# Designing a minibinder against the NADH dehydrogenase 24 kDa subunit

The surface this binder covers spans a helix with several charged side chains, the edge of a strand, and neighbouring loops that expose hydrophobic groups. It belongs to the respiratory-chain NADH dehydrogenase 24 kDa subunit from Bacillota. All structures and binding effects described here are computed predictions; none is measured.

Target sequence: MDILVCIGSSCHLKGSRLVIQRLDELIKEKGLEQKLTLKGSFCMGQCANDGIAVKCQDQVYNLKPEGVDEFFENTILTKI

Starting binder, 72 residues: QNVEEAFAANEEWRIVGRVLRPVFDQIRAELGMSPTAPLTLDSLRRFIETTDHPHKRANTRDIYDIAAELMN

This is the structural model for those sequences.
Amino acid sequence: MDILVCIGSSCHLKGSRLVIQRLDELIKEKGLEQKLTLKGSFCMGQCANDGIAVKCQDQVYNLKPEGVDEFFENTILTKI
Amino acid sequence: QNVEEAFAANEEWRIVGRVLRPVFDQIRAELGMSPTAPLTLDSLRRFIETTDHPHKRANTRDIYDIAAELMN
Repeated sequence: MDILVCIGSSCHLKGSRLVIQRLDELIKEKGLEQKLTLKGSFCMGQCANDGIAVKCQDQVYNLKPEGVDEFFENTILTKI
Repeated sequence: QNVEEAFAANEEWRIVGRVLRPVFDQIRAELGMSPTAPLTLDSLRRFIETTDHPHKRANTRDIYDIAAELMN
């Protein structure tokens, strides 16, 4: 399952790094490298808020770095 | 200097360089470059100047700024 992280200007790359870094840590910690793939993406026009846009299974989520753990547990793990 | 190598050489940015592979591949393709050609700061500047997509332009400026900082 692909997890697309937006690198858009309102989601600036430094903020996207923090989200990517935490998602990668969680994937490794849970041993899910064979099921989950992180990909960067050009902005999808959905980064209107202060969060980083993340797309999974055609659904878009807005995440701050501190919200990544909850997103992983409640959304990503329920989809696999 | 190679943009991808700059990301890979930095411990904090290495993961971003890996995750950005599809974006780098798309930039090469849209510039008519070989899939294996090195992306340089000049390559990124050329994409910024020629792309018609405001989001791709802004995103590539962010990549350029980080890559340039890592190369200093």

The binder's helix 2 runs from the target helix, around Leu13 and Arg17, to target Gly40 and Phe42. Its helix 4 lies over the loops carrying target Ile7 and Cys43. Each round substitutes binder residues in the incumbent, the best design so far, and is judged against it.

1. Arg18 to Leu in helix 2 comes with Ala58 to Thr in helix 4. Arg18 forms a salt bridge with target Asp24 near Lys28, while Ala58 grazes target Ser9. Which word fits the predicted binding, stronger or weaker? Prediction: Neither; about equal, so the incumbent stays. Neither new residue makes a lasting contact. Relief from repulsion by target Lys28 may offset the lost bridge.

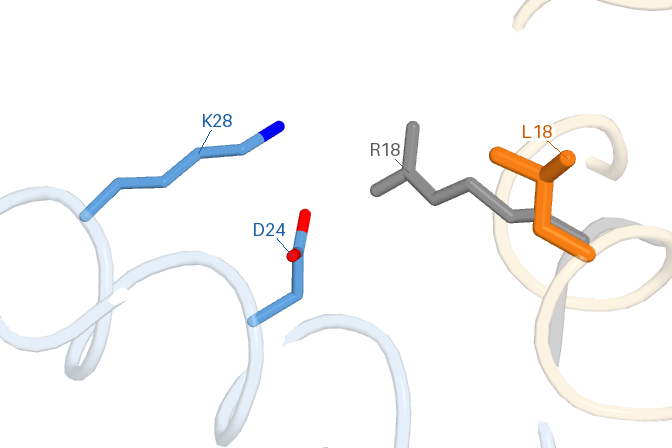
Arg18 to Leu near target Asp24 and Lys28, with the old side chain gray, the new one orange and target residues blue. These views use one predicted model apiece and draw its polar contacts as dashes; some don't hold up in repeat predictions, and the text doesn't count them.

2. Ile66 to Arg replaces a helix 4 residue resting on target Leu13 and Lys14. Is this variant expected to bind worse? Prediction: No, about equally, and it is not kept. Arginine still reaches Leu13, and its flexibility may make the like charge of Lys14 tolerable.

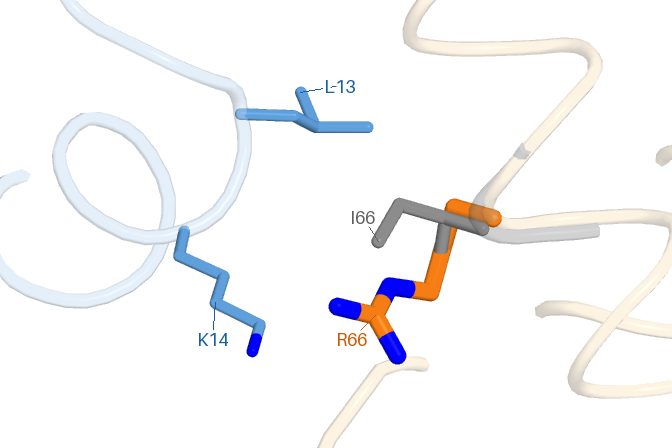
Ile66 to Arg, with target Leu13 and Lys14.

3. Val16 to Gln in helix 2 accompanies His55 to Phe in helix 4. The old residues touch target Arg17 and Cys43, respectively. Does the pair tend to improve or spoil modelled binding? Prediction: It tends to spoil it, and is dropped. Both contacts persist; Gln16 adds target Leu13 and a hydrogen bond to Ser16, and Phe55 adds target Gly45. Binder Glu12 gains a salt bridge to target Arg17, while binder Ile15 leaves target Ile20. These contacts do not explain the decline.

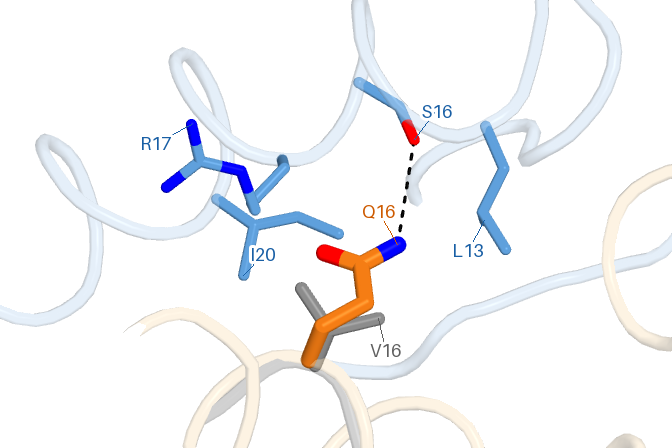
Val16 to Gln, with target Leu13, Ser16, Arg17 and Ile20.

4. Asn59 to Tyr changes a helix 4 residue that lies against target Ile7 and Phe42 and hydrogen-bonds to the target backbone at Ile7 and Cys43. Is computed binding stronger or weaker? Prediction: Much weaker, so Asn59 stays. Tyrosine keeps the packing without the hydrogen bonds, and binder Pro22 and Ile27 lose target Lys39 and Phe42, respectively. The large ring probably pries the surfaces apart.

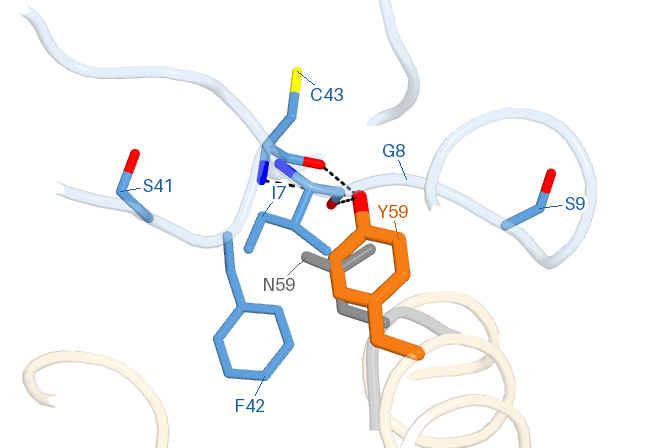
Asn59 to Tyr, with target Ile7, Gly8, Ser9, Ser41, Phe42 and Cys43.

5. Ile27 to Leu reshapes a helix 2 side chain touching target Phe42. Is the variant predicted to bind worse? Prediction: No, about equally; the incumbent stands. Leucine, similarly hydrophobic, seems to serve Phe42 just as well. Binder Phe47 loses that ring, while binder Ala58 settles against target Ser9.

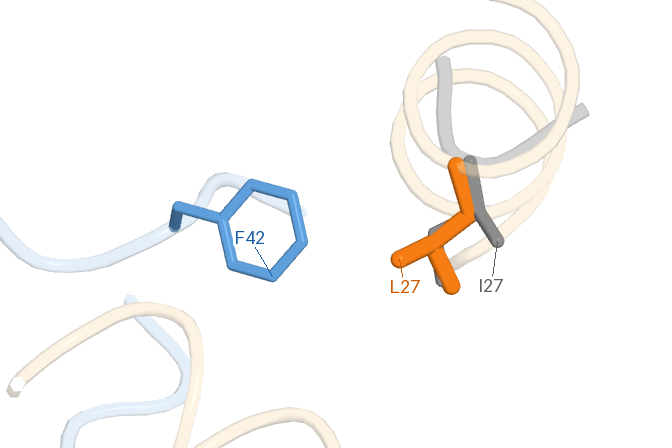
Ile27 to Leu, with target Phe42.

6. His55 to Leu alters helix 4 where it meets target Cys43. Would you expect this to improve or spoil binding? Prediction: It seems to do neither, and His55 remains. Leucine also rests on Cys43, suggesting that this contact does not need histidine's polar ring.

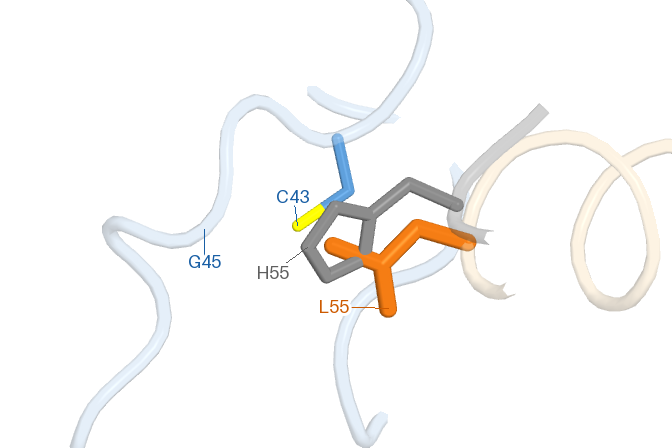
His55 to Leu, with target Cys43 and Gly45.

7. Ile15 to Thr shortens a helix 2 residue lying against target Ile20 and Asp24. Which describes the modelled binding, stronger or weaker? Prediction: Stronger, and Thr15 enters the incumbent. Threonine touches only Asp24. A small polar side chain plausibly suits that carboxylate better than a hydrocarbon that screens it from water.

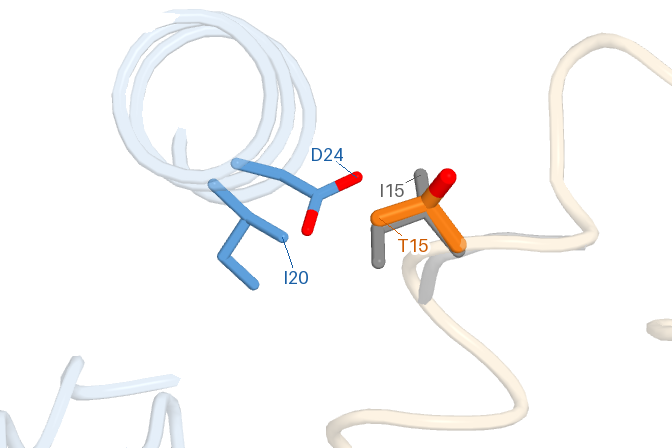
Ile15 to Thr, with target Ile20 and Asp24.

8. Asn59 to Pro replaces the helix 4 residue that now touches target Ile7 and Phe42 and hydrogen-bonds to the backbone of target Cys43. Is this variant expected to bind worse? Prediction: No, better, and Pro59 is carried forward. Proline gives up the hydrogen bond but keeps the packing. Its compact ring may fit this hydrophobic spot without the cost of burying an amide.

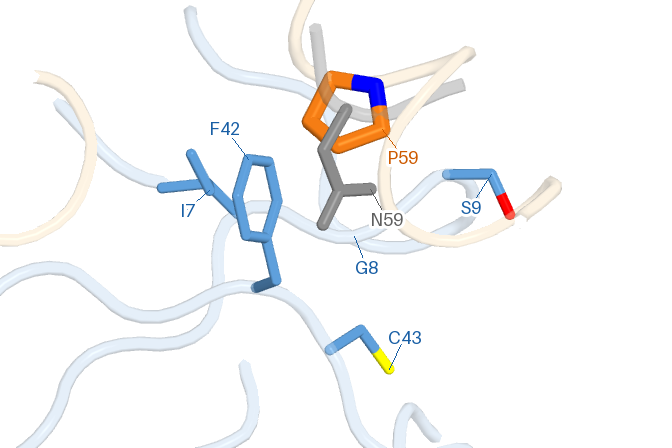
Asn59 to Pro, with target Ile7, Gly8, Ser9, Phe42 and Cys43.

9. Asp62 to Tyr changes a helix 4 residue that contacts target Leu13 and hydrogen-bonds to its backbone. Does the substitution tend to improve or spoil predicted binding? Prediction: It tends to spoil it, so Asp62 stays. Tyrosine lies against target His12 instead, and binder Leu20 and Ile66 lose target Leu13 and Lys14, respectively. The missing backbone bond is a likely cause.

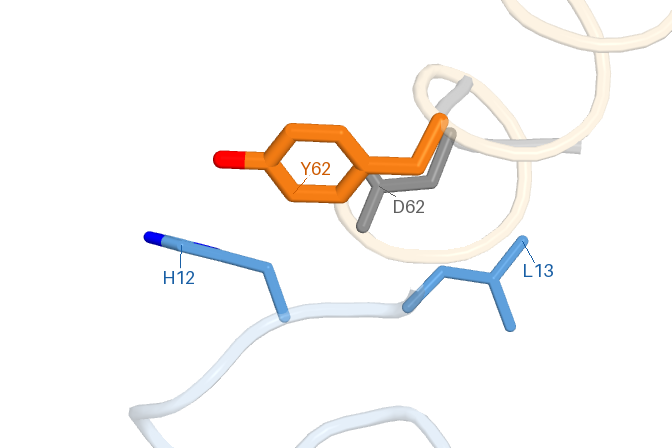
Asp62 to Tyr, with target His12 and Leu13.

10. Thr60 to Val and Ile66 to Met both fall in helix 4, where Thr60 brushes target Phe42 and Ile66 meets target Lys14. Is predicted binding stronger or weaker? Prediction: Neither; about equal, and the pair is set aside. Val60 engages Phe42 and Met66 keeps Lys14, but binder Ile27 loses Phe42 and binder Leu20 loses target Leu13. Gains and losses may cancel.

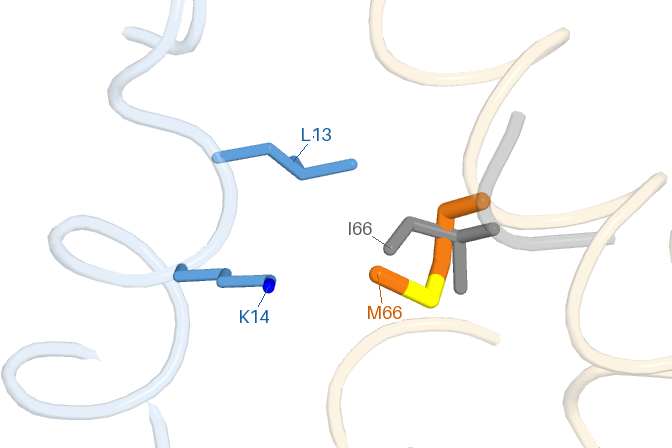
Ile66 to Met, with target Leu13 and Lys14.

11. His55 to Phe joins Pro59 to Thr in helix 4. His55 touches target Cys43, and Pro59 touches target Ile7 and Phe42. Is the variant modelled to bind worse? Prediction: Yes, worse; the incumbent holds. Phe55 additionally reaches target Met44 and Gly45, and Thr59 adds a hydrogen bond to the Ile7 backbone, but binder Val23 loses Ile7. Disturbed packing may be responsible, though neither substitution can be singled out.

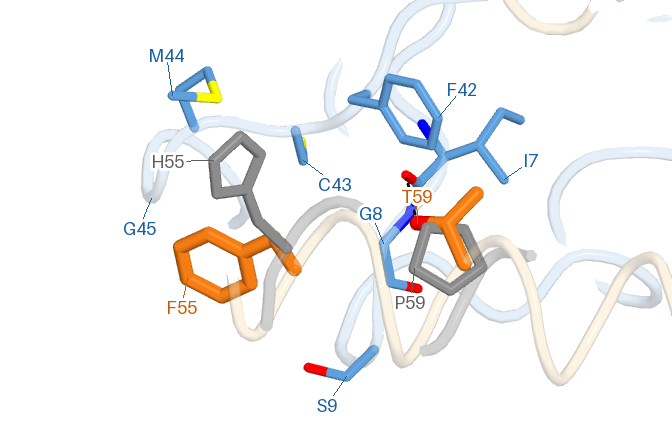
Pro59 to Thr and His55 to Phe, with target Ile7, Gly8, Ser9, Phe42, Cys43, Met44 and Gly45.

12. Leu20 to Tyr enlarges a helix 2 residue seated on target Ile7 and Leu13. Would you expect it to improve or spoil binding? Prediction: It tends to spoil it, and Leu20 remains. Tyrosine keeps those partners, but binder Trp13 and Ile66 lose target Lys14, and binder Asp62 loses its hydrogen bond. The extra bulk probably displaces its neighbours.

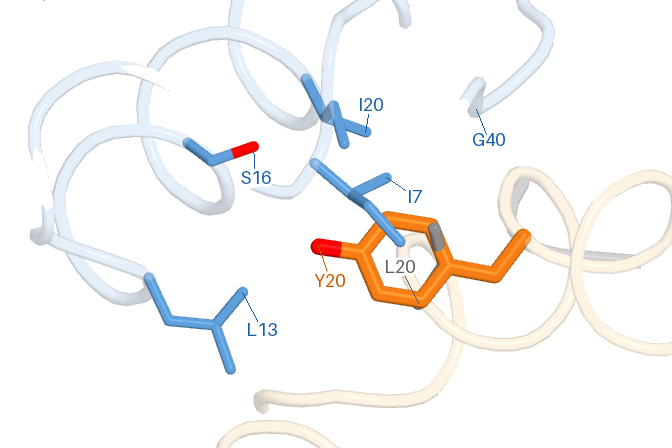
Leu20 to Tyr, with target Ile7, Leu13, Ser16, Ile20 and Gly40.

13. Lys56 to Ser trims a helix 4 side chain lying against target Phe42. Which word suits the computed binding, stronger or weaker? Prediction: Weaker, so Lys56 stays. Serine still touches Phe42, while binder Ile66 shifts from target Lys14 to Leu13. Lysine's long hydrocarbon stem probably covers the ring more fully.

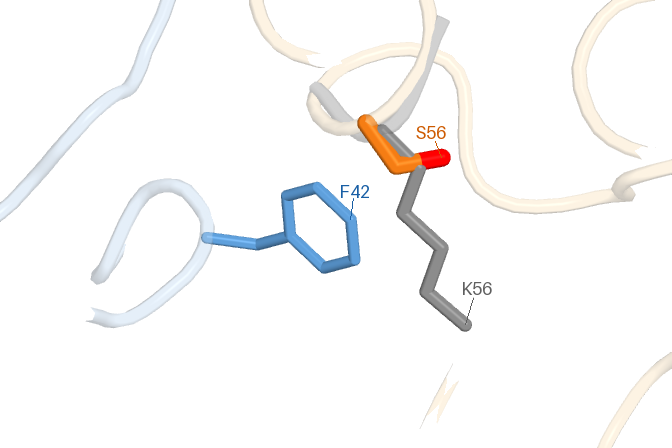
Lys56 to Ser, with target Phe42.

14. Lys56 to Phe is paired with Asp62 to Leu in helix 4. Lys56 meets target Phe42, and Asp62 hydrogen-bonds to the backbone of target Leu13. Is the variant predicted to bind worse? Prediction: Yes, worse, and it is discarded. Phe56 keeps Phe42, and Leu62 touches target Ser10 and Leu13 without the hydrogen bond. Binder Trp13, Leu20 and Val23 also lose some packing. The lost bond may matter, as in round 9, but Phe56 could contribute.

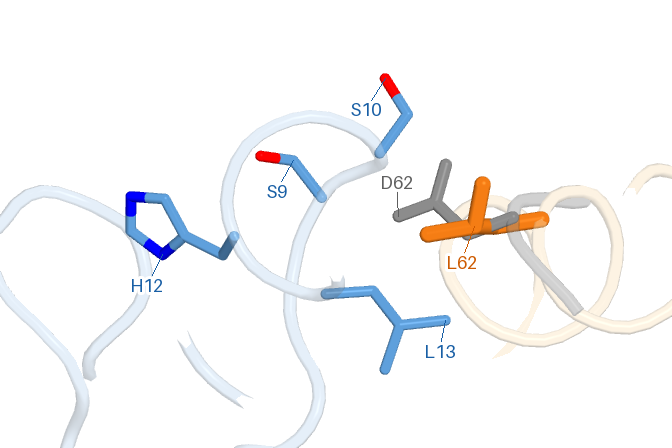
Asp62 to Leu, with target Ser9, Ser10, His12 and Leu13.

15. Glu11 to His in a loop accompanies Val23 to Glu in helix 2. Glu11 skims target Gln21, while Val23 nestles among target Ile7, Gly40, Ser41 and Phe42. Does the pair improve or spoil modelled binding? Prediction: It tends to spoil it, and is not adopted. His11 has no stable partner. Glu23 hydrogen-bonds to the Phe42 backbone but leaves Ile7 and Gly40. A charge in this hydrophobic site is plausibly costly, though its effect is not isolated.

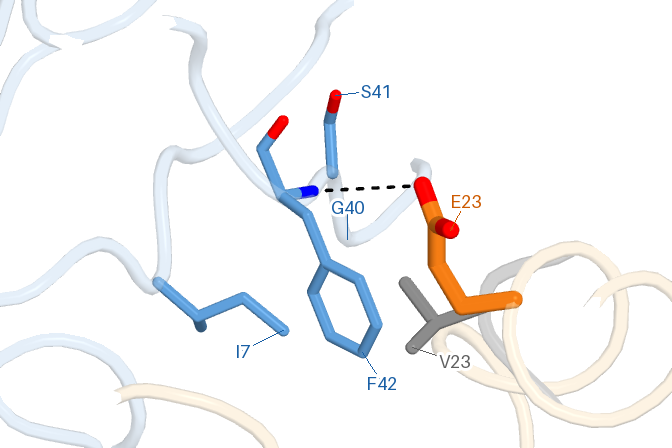
Val23 to Glu, with target Ile7, Gly40, Ser41 and Phe42.

16. Pro59 to Leu changes the helix 4 contact with target Ile7 and Phe42. Is expected binding stronger or weaker? Prediction: Much weaker; Pro59 is retained. Leucine also reaches target Leu13, but binder Leu20 and Val23 both lose Ile7, and Val23 loses target Gly40. As with tyrosine, a larger residue here seems to crowd out helix 2.

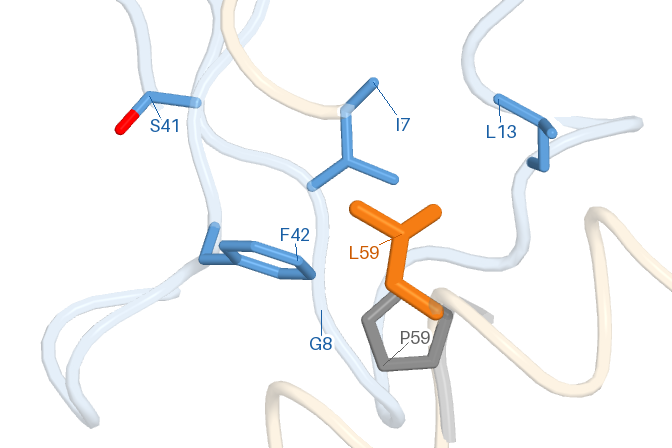
Pro59 to Leu, with target Ile7, Gly8, Leu13, Ser41 and Phe42.

17. Asp62 to Glu lengthens the helix 4 side chain bonded to the backbone of target Leu13. Is this variant expected to bind worse? Prediction: No, about equally, and the incumbent is unchanged. Glutamate preserves the hydrogen bond and packing, suggesting that the carboxylate matters more than its reach. Binder Glu12 also gains a salt bridge to target Arg17, without evident net benefit.

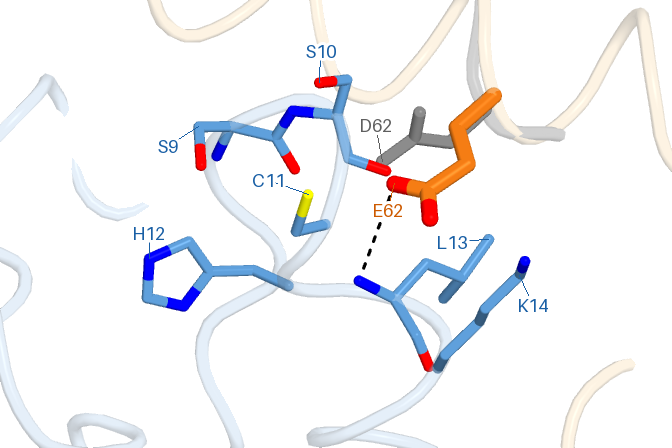
Asp62 to Glu, with target Ser9, Ser10, Cys11, His12, Leu13 and Lys14.

18. Glu12 to Lys in the loop before helix 2 comes with Ile66 to Thr in helix 4. Glu12's backbone hydrogen-bonds to target Gln21, and Ile66 rests on target Lys14. Does the pair improve or spoil computed binding? Prediction: It tends to improve it, and both substitutions are kept. Lys12 lies against target Arg17 despite their like charges, and its backbone hydrogen-bonds to that residue. Thr66 only grazes target Leu13, with which binder Leu20 loses contact. The new loop contact may help, but neither substitution can claim the gain alone.

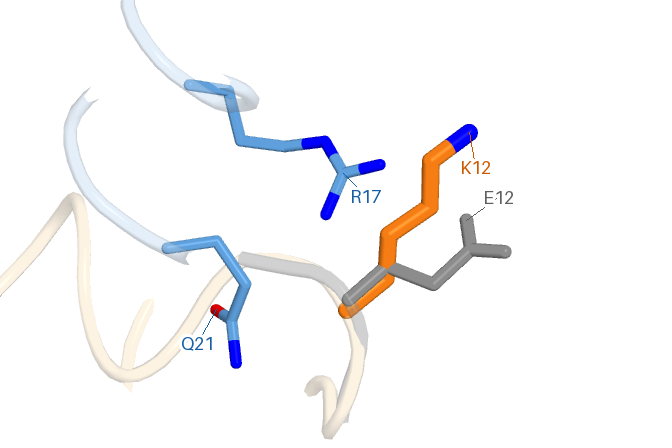
Glu12 to Lys, with target Arg17 and Gln21.

19. Phe7 to Glu in helix 1 joins Lys12 to Leu in the loop. Binder Phe7 scarcely reaches target Leu13, while Lys12 has packing and a backbone hydrogen bond with target Arg17. Is predicted binding stronger or weaker? Prediction: Much weaker, so the incumbent stays. The binder cannot be placed reliably on the target, leaving no contacts to interpret. Losing Phe7 might unsettle the binder's own fold, but that is conjecture.

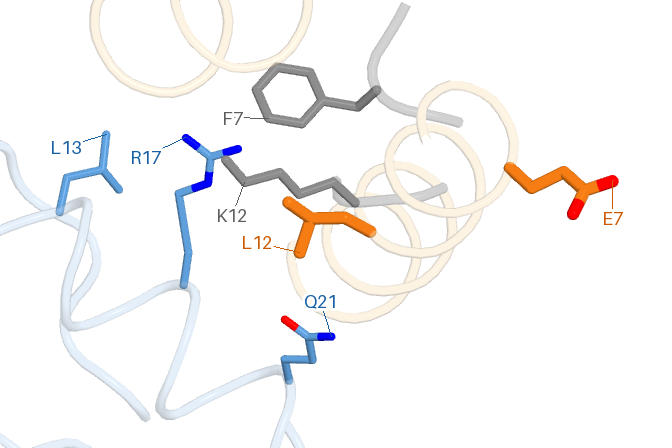
Lys12 to Leu and Phe7 to Glu, with target Leu13, Arg17 and Gln21.

The best design is the incumbent from round 18, carrying Glu12 to Lys, Ile15 to Thr, Asn59 to Pro and Ile66 to Thr. It is predicted to bind far better than the starting design, and its interface is modelled with confidence.

Final binder: QNVEEAFAANEKWRTVGRVLRPVFDQIRAELGMSPTAPLTLDSLRRFIETTDHPHKRAPTRDIYDTAAELMN

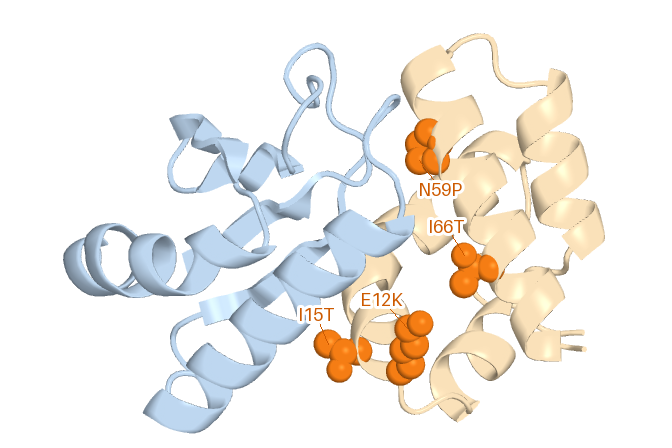
The final complex, with the target pale blue, the binder pale orange and side chains that differ from the start as orange spheres.

For this target, the predictions favor closely fitted packing around its Ile7 and Phe42. Binder position 59 does best with compact proline, supported by leucine at 20, valine at 23, isoleucine or leucine at 27, and lysine's long stem at 56. Binder Trp13 lies on the target helix, and binder Val19 pairs backbone to backbone with target Gly40, although no round tests either.

Toward the target helix, the predictions favor a carboxylate at binder position 62 to bond with the backbone of target Leu13, and small, polar threonine at 15 beside target Asp24. Binder Lys12 and Thr66 are favored as a pair, and position 66 otherwise tolerates varied side chains.

The predictions argue most strongly against bulk at binder position 59, and also against tyrosine at 20, serine at 56 and removing the carboxylate at 62. Evidence from paired substitutions adds caution about glutamate at 23, phenylalanine at 55, and glutamate at 7 with leucine at 12. Extra contacts alone do not ensure better predicted binding, especially when neighbouring residues lose theirs.